Designing a minibinder against an actinomycete N-acetyltransferase domain protein

The surface covered by the binder had two parts: a helix with exposed leucine and isoleucine side chains, and a region of strands and loops carrying several acidic residues. It belonged to an N-acetyltransferase domain-containing protein from Actinomycetes, and the binder was a helical miniprotein of 93 residues.

Target sequence: MALFLPDLTTERLVLRHWPAEDVAAVVAGQRRPHWAADFPADGERLIAGIIAGNPGRPHGHRLMIERETGLTVGGIGLKLPPTDGAVEFGYGIVASRRCRGYTTEAVRALVAHARTLPGVTQVHATVDPANVPSVRVLEKAGLRRDGVVETDEGPLHRYVAE

Starting binder: SFKEFFKELRPLVRELRKEIKNGASKEKLKESVKEIYDLLAKYFDPKNGLAIFFRKAFDAVLKIIDGFDKDDSDKDKAKRKLRALYLEIRYFS

Computed backbone of the complex, before any changes:
């Protein structure tokens, strides 16, 4: 799908659909050039494993690349396919790049991109309310809490893009 | 397959969290973590990225369990970490 292949560019980041070689390297536990020293983060190892485990299946996951250095510093993505027009997203950033507004910047760009996708009428994230940093990212990115998602492990808060 | 691995992993993670909530002994909790390590070895080469991810996650849980005698808040820490992990896994089941 062309919508998942082109880079998304922000002021300080490039959000790039995972190249096959990066997926393979993360799964194999091998480093590639142009990764920040602390990349991959734990979440990116999980995402890469899932991508590799579903070969040929389109996905909405992207690397976060810092433009200034060319280093890969995190990941962000849409959890495809949408359900009744709603698509969920998630994100993670390496410790060395936190508290710079990068994640908020990435979320804003991904949400704007998701609204252009055919069949998508709502973009949302689900977060543990105890994860205060993630809640702050969502609020700063302009998402509004609109509900509670009950799970086997207790309630999560649902945030929706306006 | 990854789907089969996640199907087997979810109940082990859920049971471990339940055992912590119910005050199971450190020995029982460590046995439960060992079952998870055995499952990783069943499905993955040790260098596999998912194996590394889960081993690192459960190594951290074991360190928290070792501290249970010192600080009651450590049980809450372990439960929160396991809850976060379980919820990430549910996306891919």

Nothing here was measured: the structures were predicted, and each outcome was inferred from how a model rated the interface. Every mutant was made from the parent, meaning the best design up to that point. Residues belong to the binder unless marked as the target's.

The first mutation was F6M, in helix 1, where the phenylalanine rested against target L46 and I50. The mutant was predicted to bind about as well as the parent and was not kept. Methionine made no lasting target contact, while F2 picked up target I50, which may have compensated.

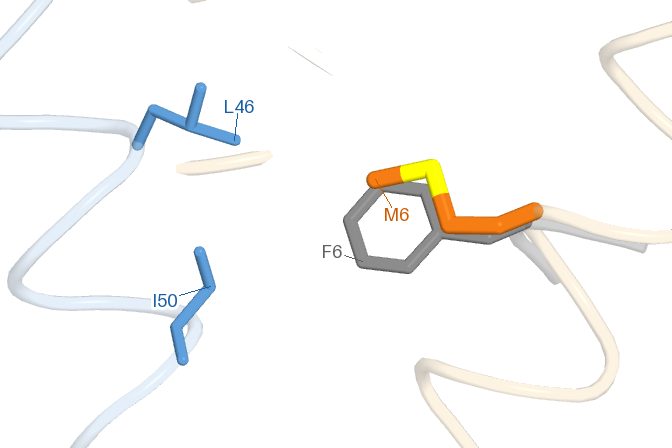
F6M beside target L46 and I50, with the old side chain in gray, the new one in orange and target residues in blue. Here and below, any dashes link polar atoms that lie close in one sampled model; some don't hold up in repeat predictions, and the text doesn't count them.

R83A+F92N changed helix 4. R83 formed a salt bridge with target D128 and hydrogen bonds to the backbone of target E153 and P155, while F92 covered target L46 and I50. In silico the pair made little difference, so the parent stayed. The binder shifted, with A83 against target T151 and N92 against target I50. A new salt bridge from binder E88 to target K79 may have helped offset the losses.

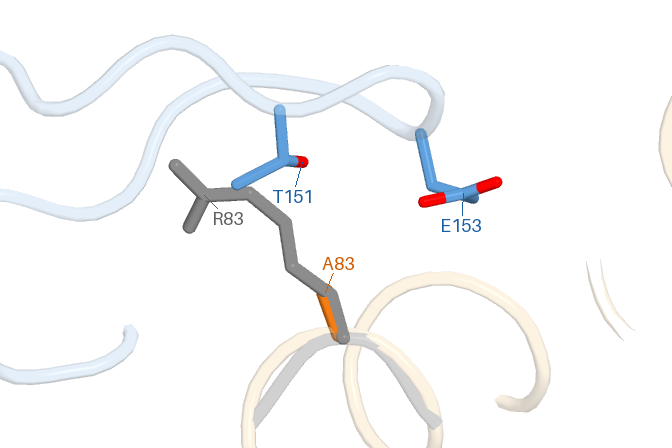
R83A near target T151 and E153, with the parent superimposed on the new pose.

K47E+R83M replaced the same arginine and reversed the charge of K47, a loop residue that only grazed target V27, A28 and G29. This mutant underperformed in silico and was dropped. It could not be placed reliably on the target, so there were no contacts to explain why. Since R83 had been expendable in the previous mutant, losing its salt bridge seems an incomplete explanation.

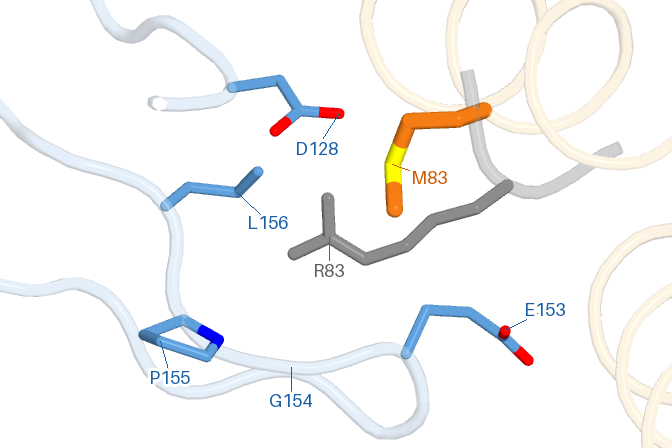
R83M beside target D128, E153, P155 and L156.

F54I+R90Y altered a helix 3 phenylalanine lying on target L46 and a helix 4 arginine that scarcely reached target T126, T151 and L156. Predicted binding stayed level, and the parent was retained. Y90 settled against target V149, T151 and L156, but both I54 and L50 lost touch with target L46. A gain on one patch may have cancelled a loss on the other.

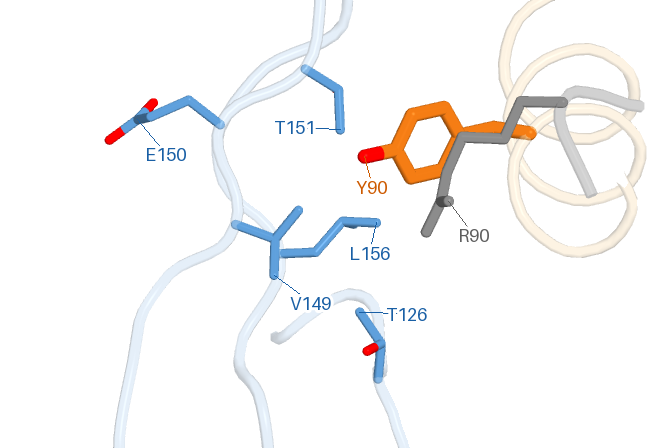
R90Y among target T126, V149, T151 and L156.

In E88Y+F92I, both original residues touched target L46, and F92 also reached target I50. The mutant matched the parent in silico and was set aside. Y88 lay against target G43 and L46, and I92 kept the phenylalanine's partners, suggesting that an aliphatic side chain could cover this nonpolar patch too.

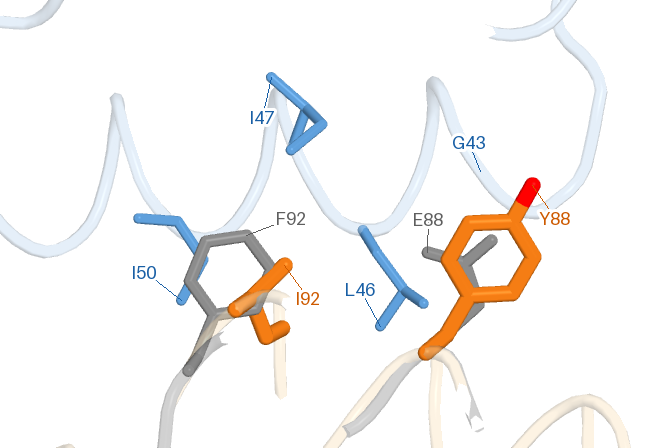
E88Y+F92I near target G43, L46, I47 and I50, with the parent overlaid on the new pose.

R17G removed a helix 1 side chain that formed a salt bridge with target E153. The prediction hardly moved, and arginine stayed. Glycine had no stable contact with the target, so the bridge was apparently dispensable here. Surface ion pairs often contribute little, because water solvates the separated charges well.

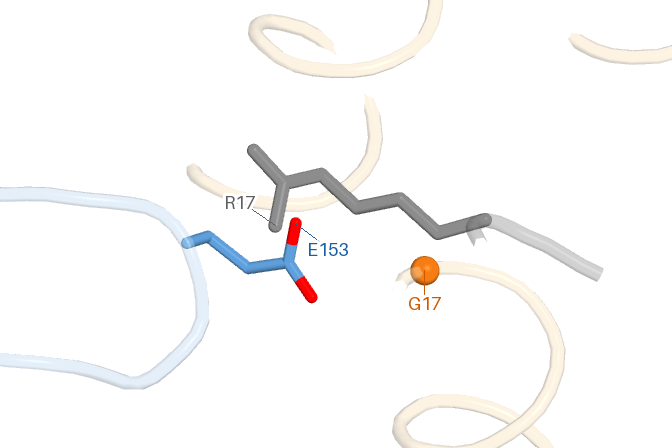
R17G opposite target E153.

F2Q replaced the phenylalanine near the start of helix 1, which sat on target G49, A52 and G53. This mutant was predicted to bind better and became the parent. Glutamine remained against target G53 and added hydrogen bonds to the target's G49 backbone and to its N54. Glycines leave the backbone accessible, so an amide probably suited this surface better than a ring with no polar groups.

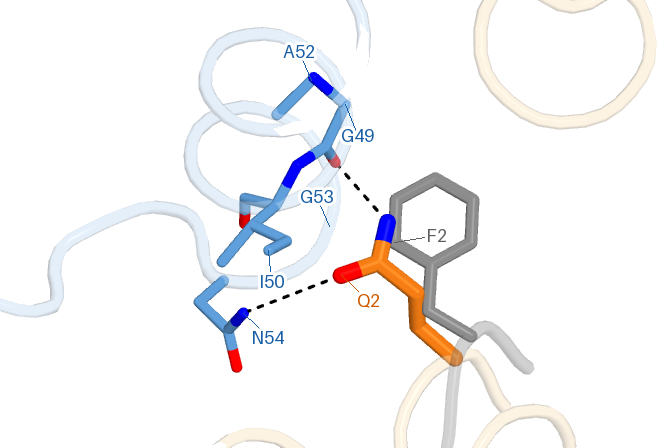
F2Q beside target G49, A52, G53 and N54.

Y37R changed a helix 2 residue with no persistent target contact. The mutant performed like the parent in silico and was not adopted. Arginine did not engage the target either, as one would expect of a position outside the interface.

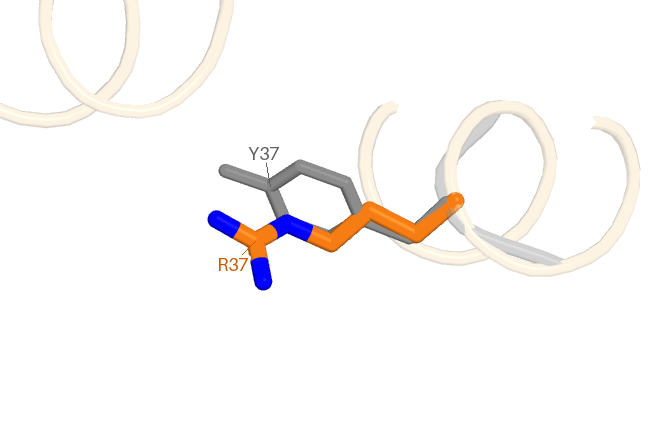
Y37R, with the parent overlaid on the new pose and no target residue near enough to draw.

F92Y added a hydroxyl to a ring that, in this parent, touched target I50. Binding was predicted to be much the same, so phenylalanine remained. Tyrosine reached target L46 as well as I50 but made no hydrogen bond to the target, which suggests that the hydroxyl had little to offer.

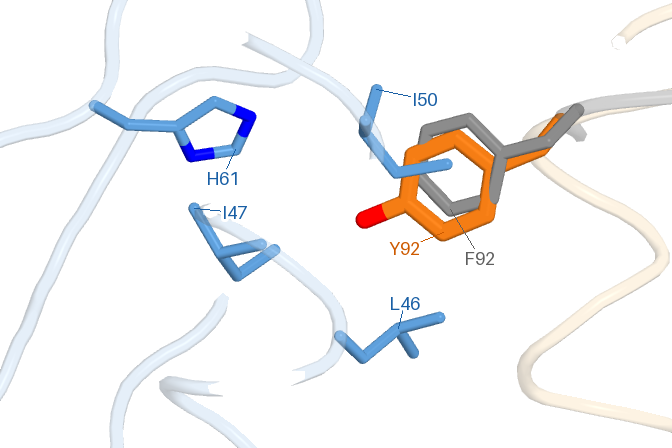
F92Y near target L46, I47, I50 and H61.

Y91F took the hydroxyl off the neighboring ring, which lay against target K79 and E88. The result was a tie in silico, and tyrosine stayed. Phenylalanine contacted target E88, F89 and G90, so the ring alone seemed sufficient in this background.

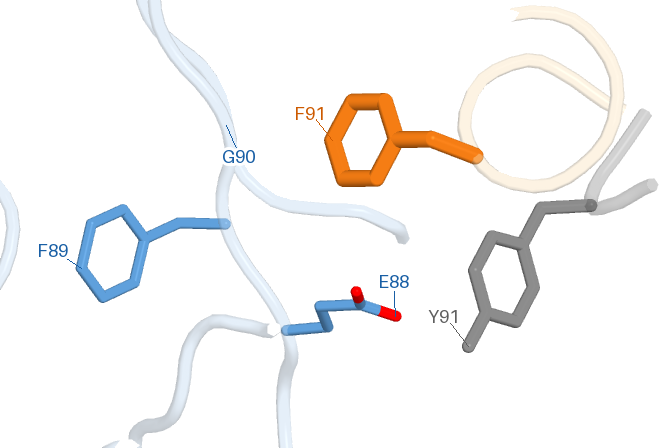
Y91F beside target E88, F89 and G90, with the parent superimposed on the new pose.

F53L+L87M changed a helix 3 ring spanning target D42, R45 and L46, along with a helix 4 leucine touching target L156. The mutant was predicted to bind worse and was discarded. Its position on the target was too uncertain to read contacts from. Leucine may have covered less of the target helix, or flexible methionine may have fitted less well, but neither was tried alone.

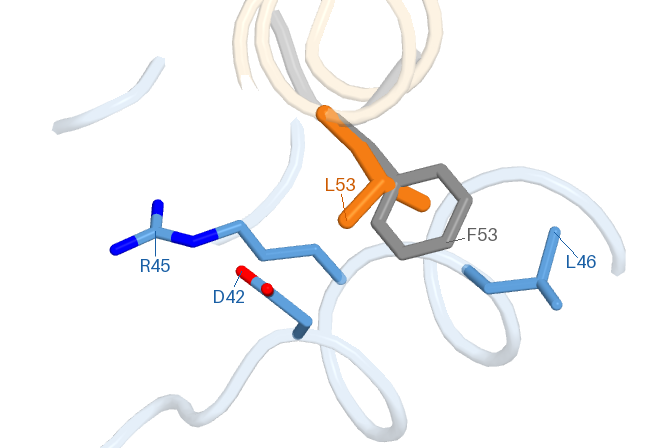
F53L near target D42, R45 and L46, with the mutant laid onto the parent's pose.

Q2M exchanged the glutamine that touched target G53 and hydrogen-bonded to the target's G49 backbone and N54. No clear change in binding was predicted, and glutamine was retained. Methionine rested on target G53 and N54 without those hydrogen bonds. That weakened the polar explanation for F2Q: a flexible, unbranched side chain in place of the ring may have mattered more.

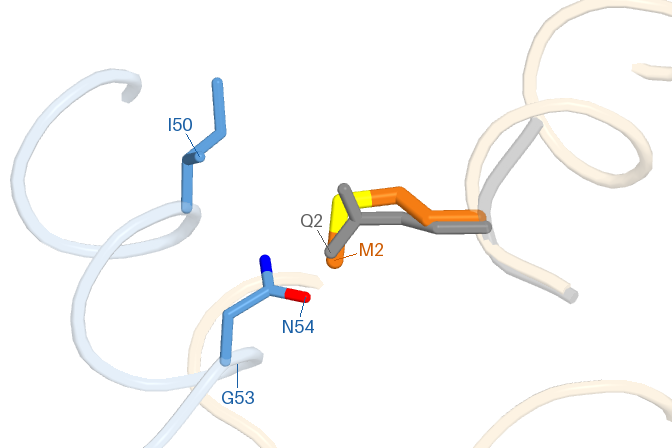
Q2M beside target I50, G53 and N54, with the parent overlaid on the new pose.

R17K returned to the arginine paired with target E153. It came out even with the parent in silico and was not taken forward. Lysine preserved the salt bridge, but given that glycine had also been tolerated, this position seemed to have little influence.

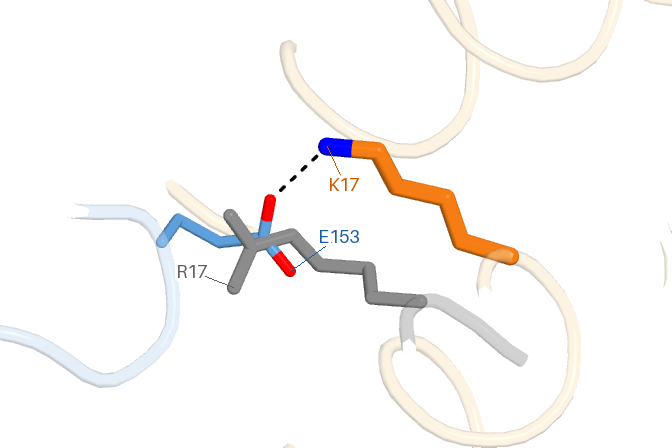
R17K opposite target E153.

R14H+R90Y replaced two arginines. R14, in helix 1, formed a salt bridge with target D152, whereas R90 had no consistent partner on the target. This mutant outperformed the parent by a wide margin in silico and took its place. H14 lay against target D152 and hydrogen-bonded to target E153, and Y90 covered target V149, T151 and L156. Y86 also gained contact with target T151 and D152, including a hydrogen bond to the latter's backbone.

A plausible reading is that the new ring covered a nonpolar strand surface while the shorter histidine let the binder fit more closely around the acidic loop. Neither can take the credit alone, since R14H was never isolated and R90Y had brought no net gain alongside F54I.

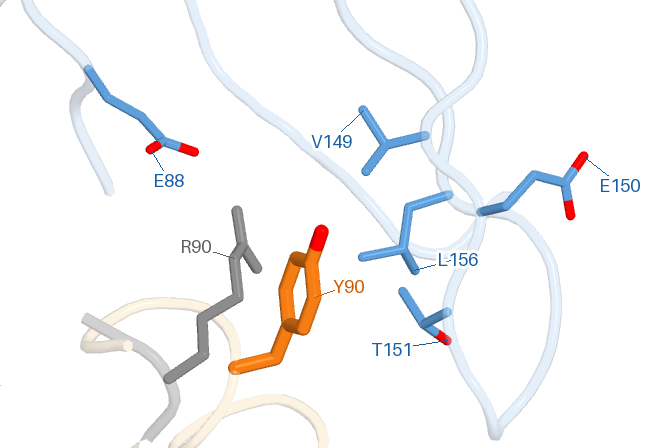
R90Y with target E88, V149, T151 and L156.

R10A+L50V shortened R10, a helix 1 residue without a regular target contact, and L50, which touched target G49 and I50 from helix 3. Better binding was predicted, and both mutations passed into the parent. A10 remained out of contact. V50 kept target I50 and formed a backbone-to-backbone hydrogen bond with target G49. The smaller side chain may have let the main chains approach, although alanine, which favors helices, could also have contributed.

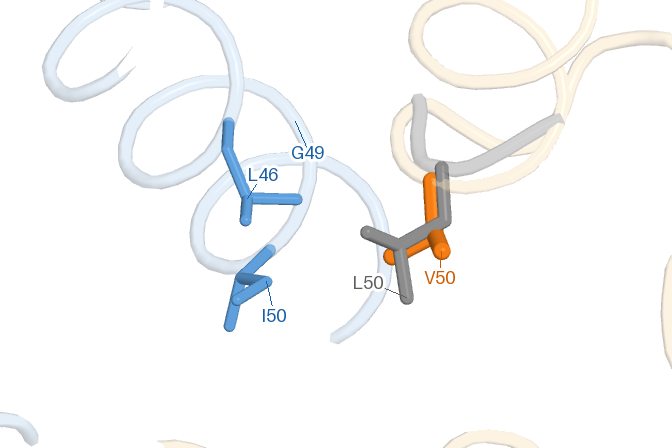
L50V beside target L46, G49 and I50.

H14Y+Y86R changed two residues facing the acidic loop. H14 touched target D152 and hydrogen-bonded to target E153, while Y86 lay along target T151 to E153 and bonded to the backbone of target D152. The mutant underperformed badly in silico and was rejected. Y14 and R86 still touched the loop, and R86 made a salt bridge with target D152, but the hydrogen bonds at these positions were gone. Fit and hydrogen bonding probably mattered more here than opposite charge, though the loss cannot be assigned to either mutation.

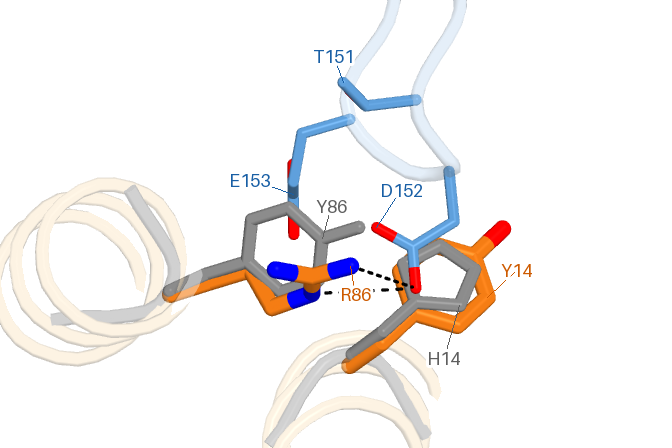
H14Y+Y86R along target T151, D152 and E153.

Y43H+R55N involved residues in helices 2 and 3, neither in sustained contact with the target. Predicted binding was essentially unchanged, and the parent stood. The replacements also stayed clear of the target, which likely explains the lack of effect.

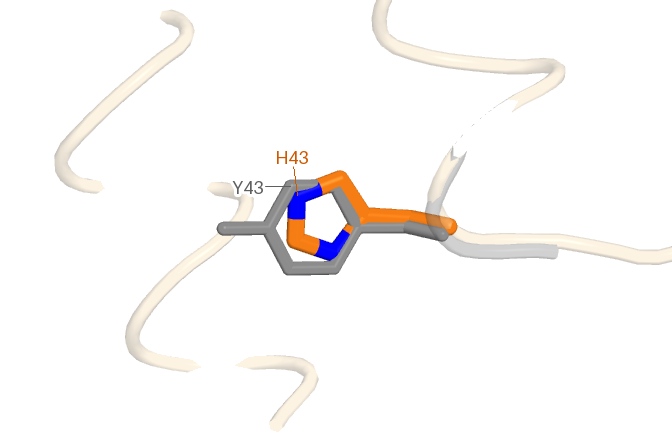
Y43H, with no target residue close enough to show.

E88W+Y91S enlarged binder E88, which only brushed target G43 and L46, and shrank Y91. That tyrosine lay against target K79, E88 and F89, hydrogen-bonded to the backbone of target G90, and bonded through its own backbone to target K79. The mutant was on a par with the parent in silico and was not kept. W88 covered target D42, G43 and L46, while S91 held target K79 through both backbone and side chain. These contacts may have made up for the missing tyrosine ring.

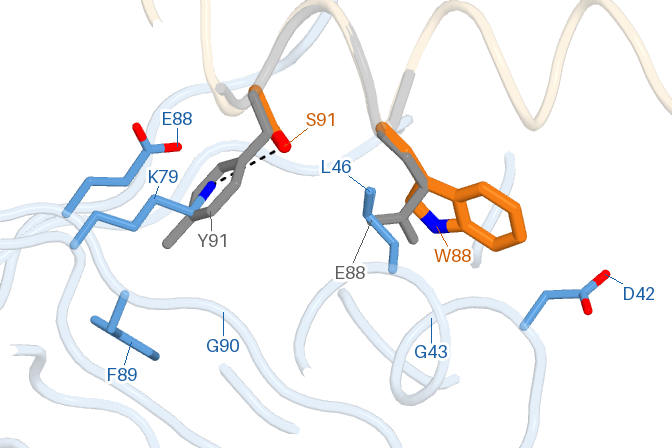
E88W+Y91S with target D42, G43, L46, K79, E88, F89 and G90.

The best design overall carried F2Q+R10A+R14H+L50V+R90Y. It was predicted to bind far better than the starting binder, and its interface was modelled with confidence.

Final binder: SQKEFFKELAPLVHELRKEIKNGASKEKLKESVKEIYDLLAKYFDPKNGVAIFFRKAFDAVLKIIDGFDKDDSDKDKAKRKLRALYLEIYYFS

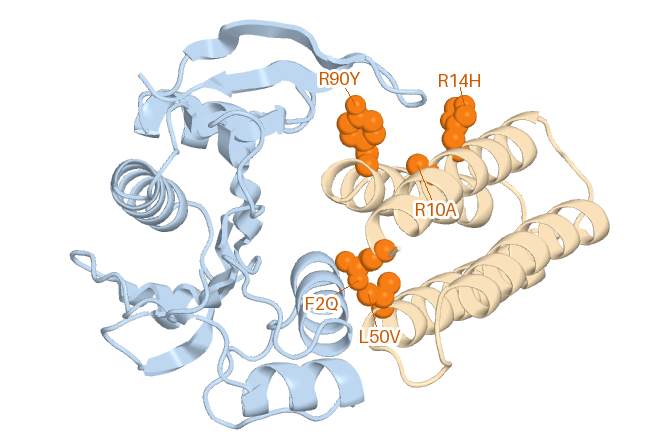
The final complex, with the target in pale blue, the binder in pale orange and side chains that differ from the start as orange spheres.

Along the target's stretch from V149 to L156, the predictions favored rings that could pack and, at the acidic loop, hydrogen-bond. Binder Y90 covered the strand surface beside L87, while H14 and Y86 held target D152 and E153. Along the target helix, they favored nonpolar cover of target L46 and I50, supplied by binder F6, V50, F53, F54 and F92, with glutamine or methionine at position 2. The evidence for H14, Y90 and the compact V50 came from paired mutations, so the pairs are best carried over intact.

Binder positions 6, 17, 88, 91 and 92 tolerated the replacements tried, and salt bridges were a poor guide to predicted binding. The combinations to avoid were K47E+R83M, F53L+L87M and above all H14Y+Y86R. Even on the target's acidic loop, the predictions preferred a well-fitted histidine and tyrosine to a pairing with extra positive charge.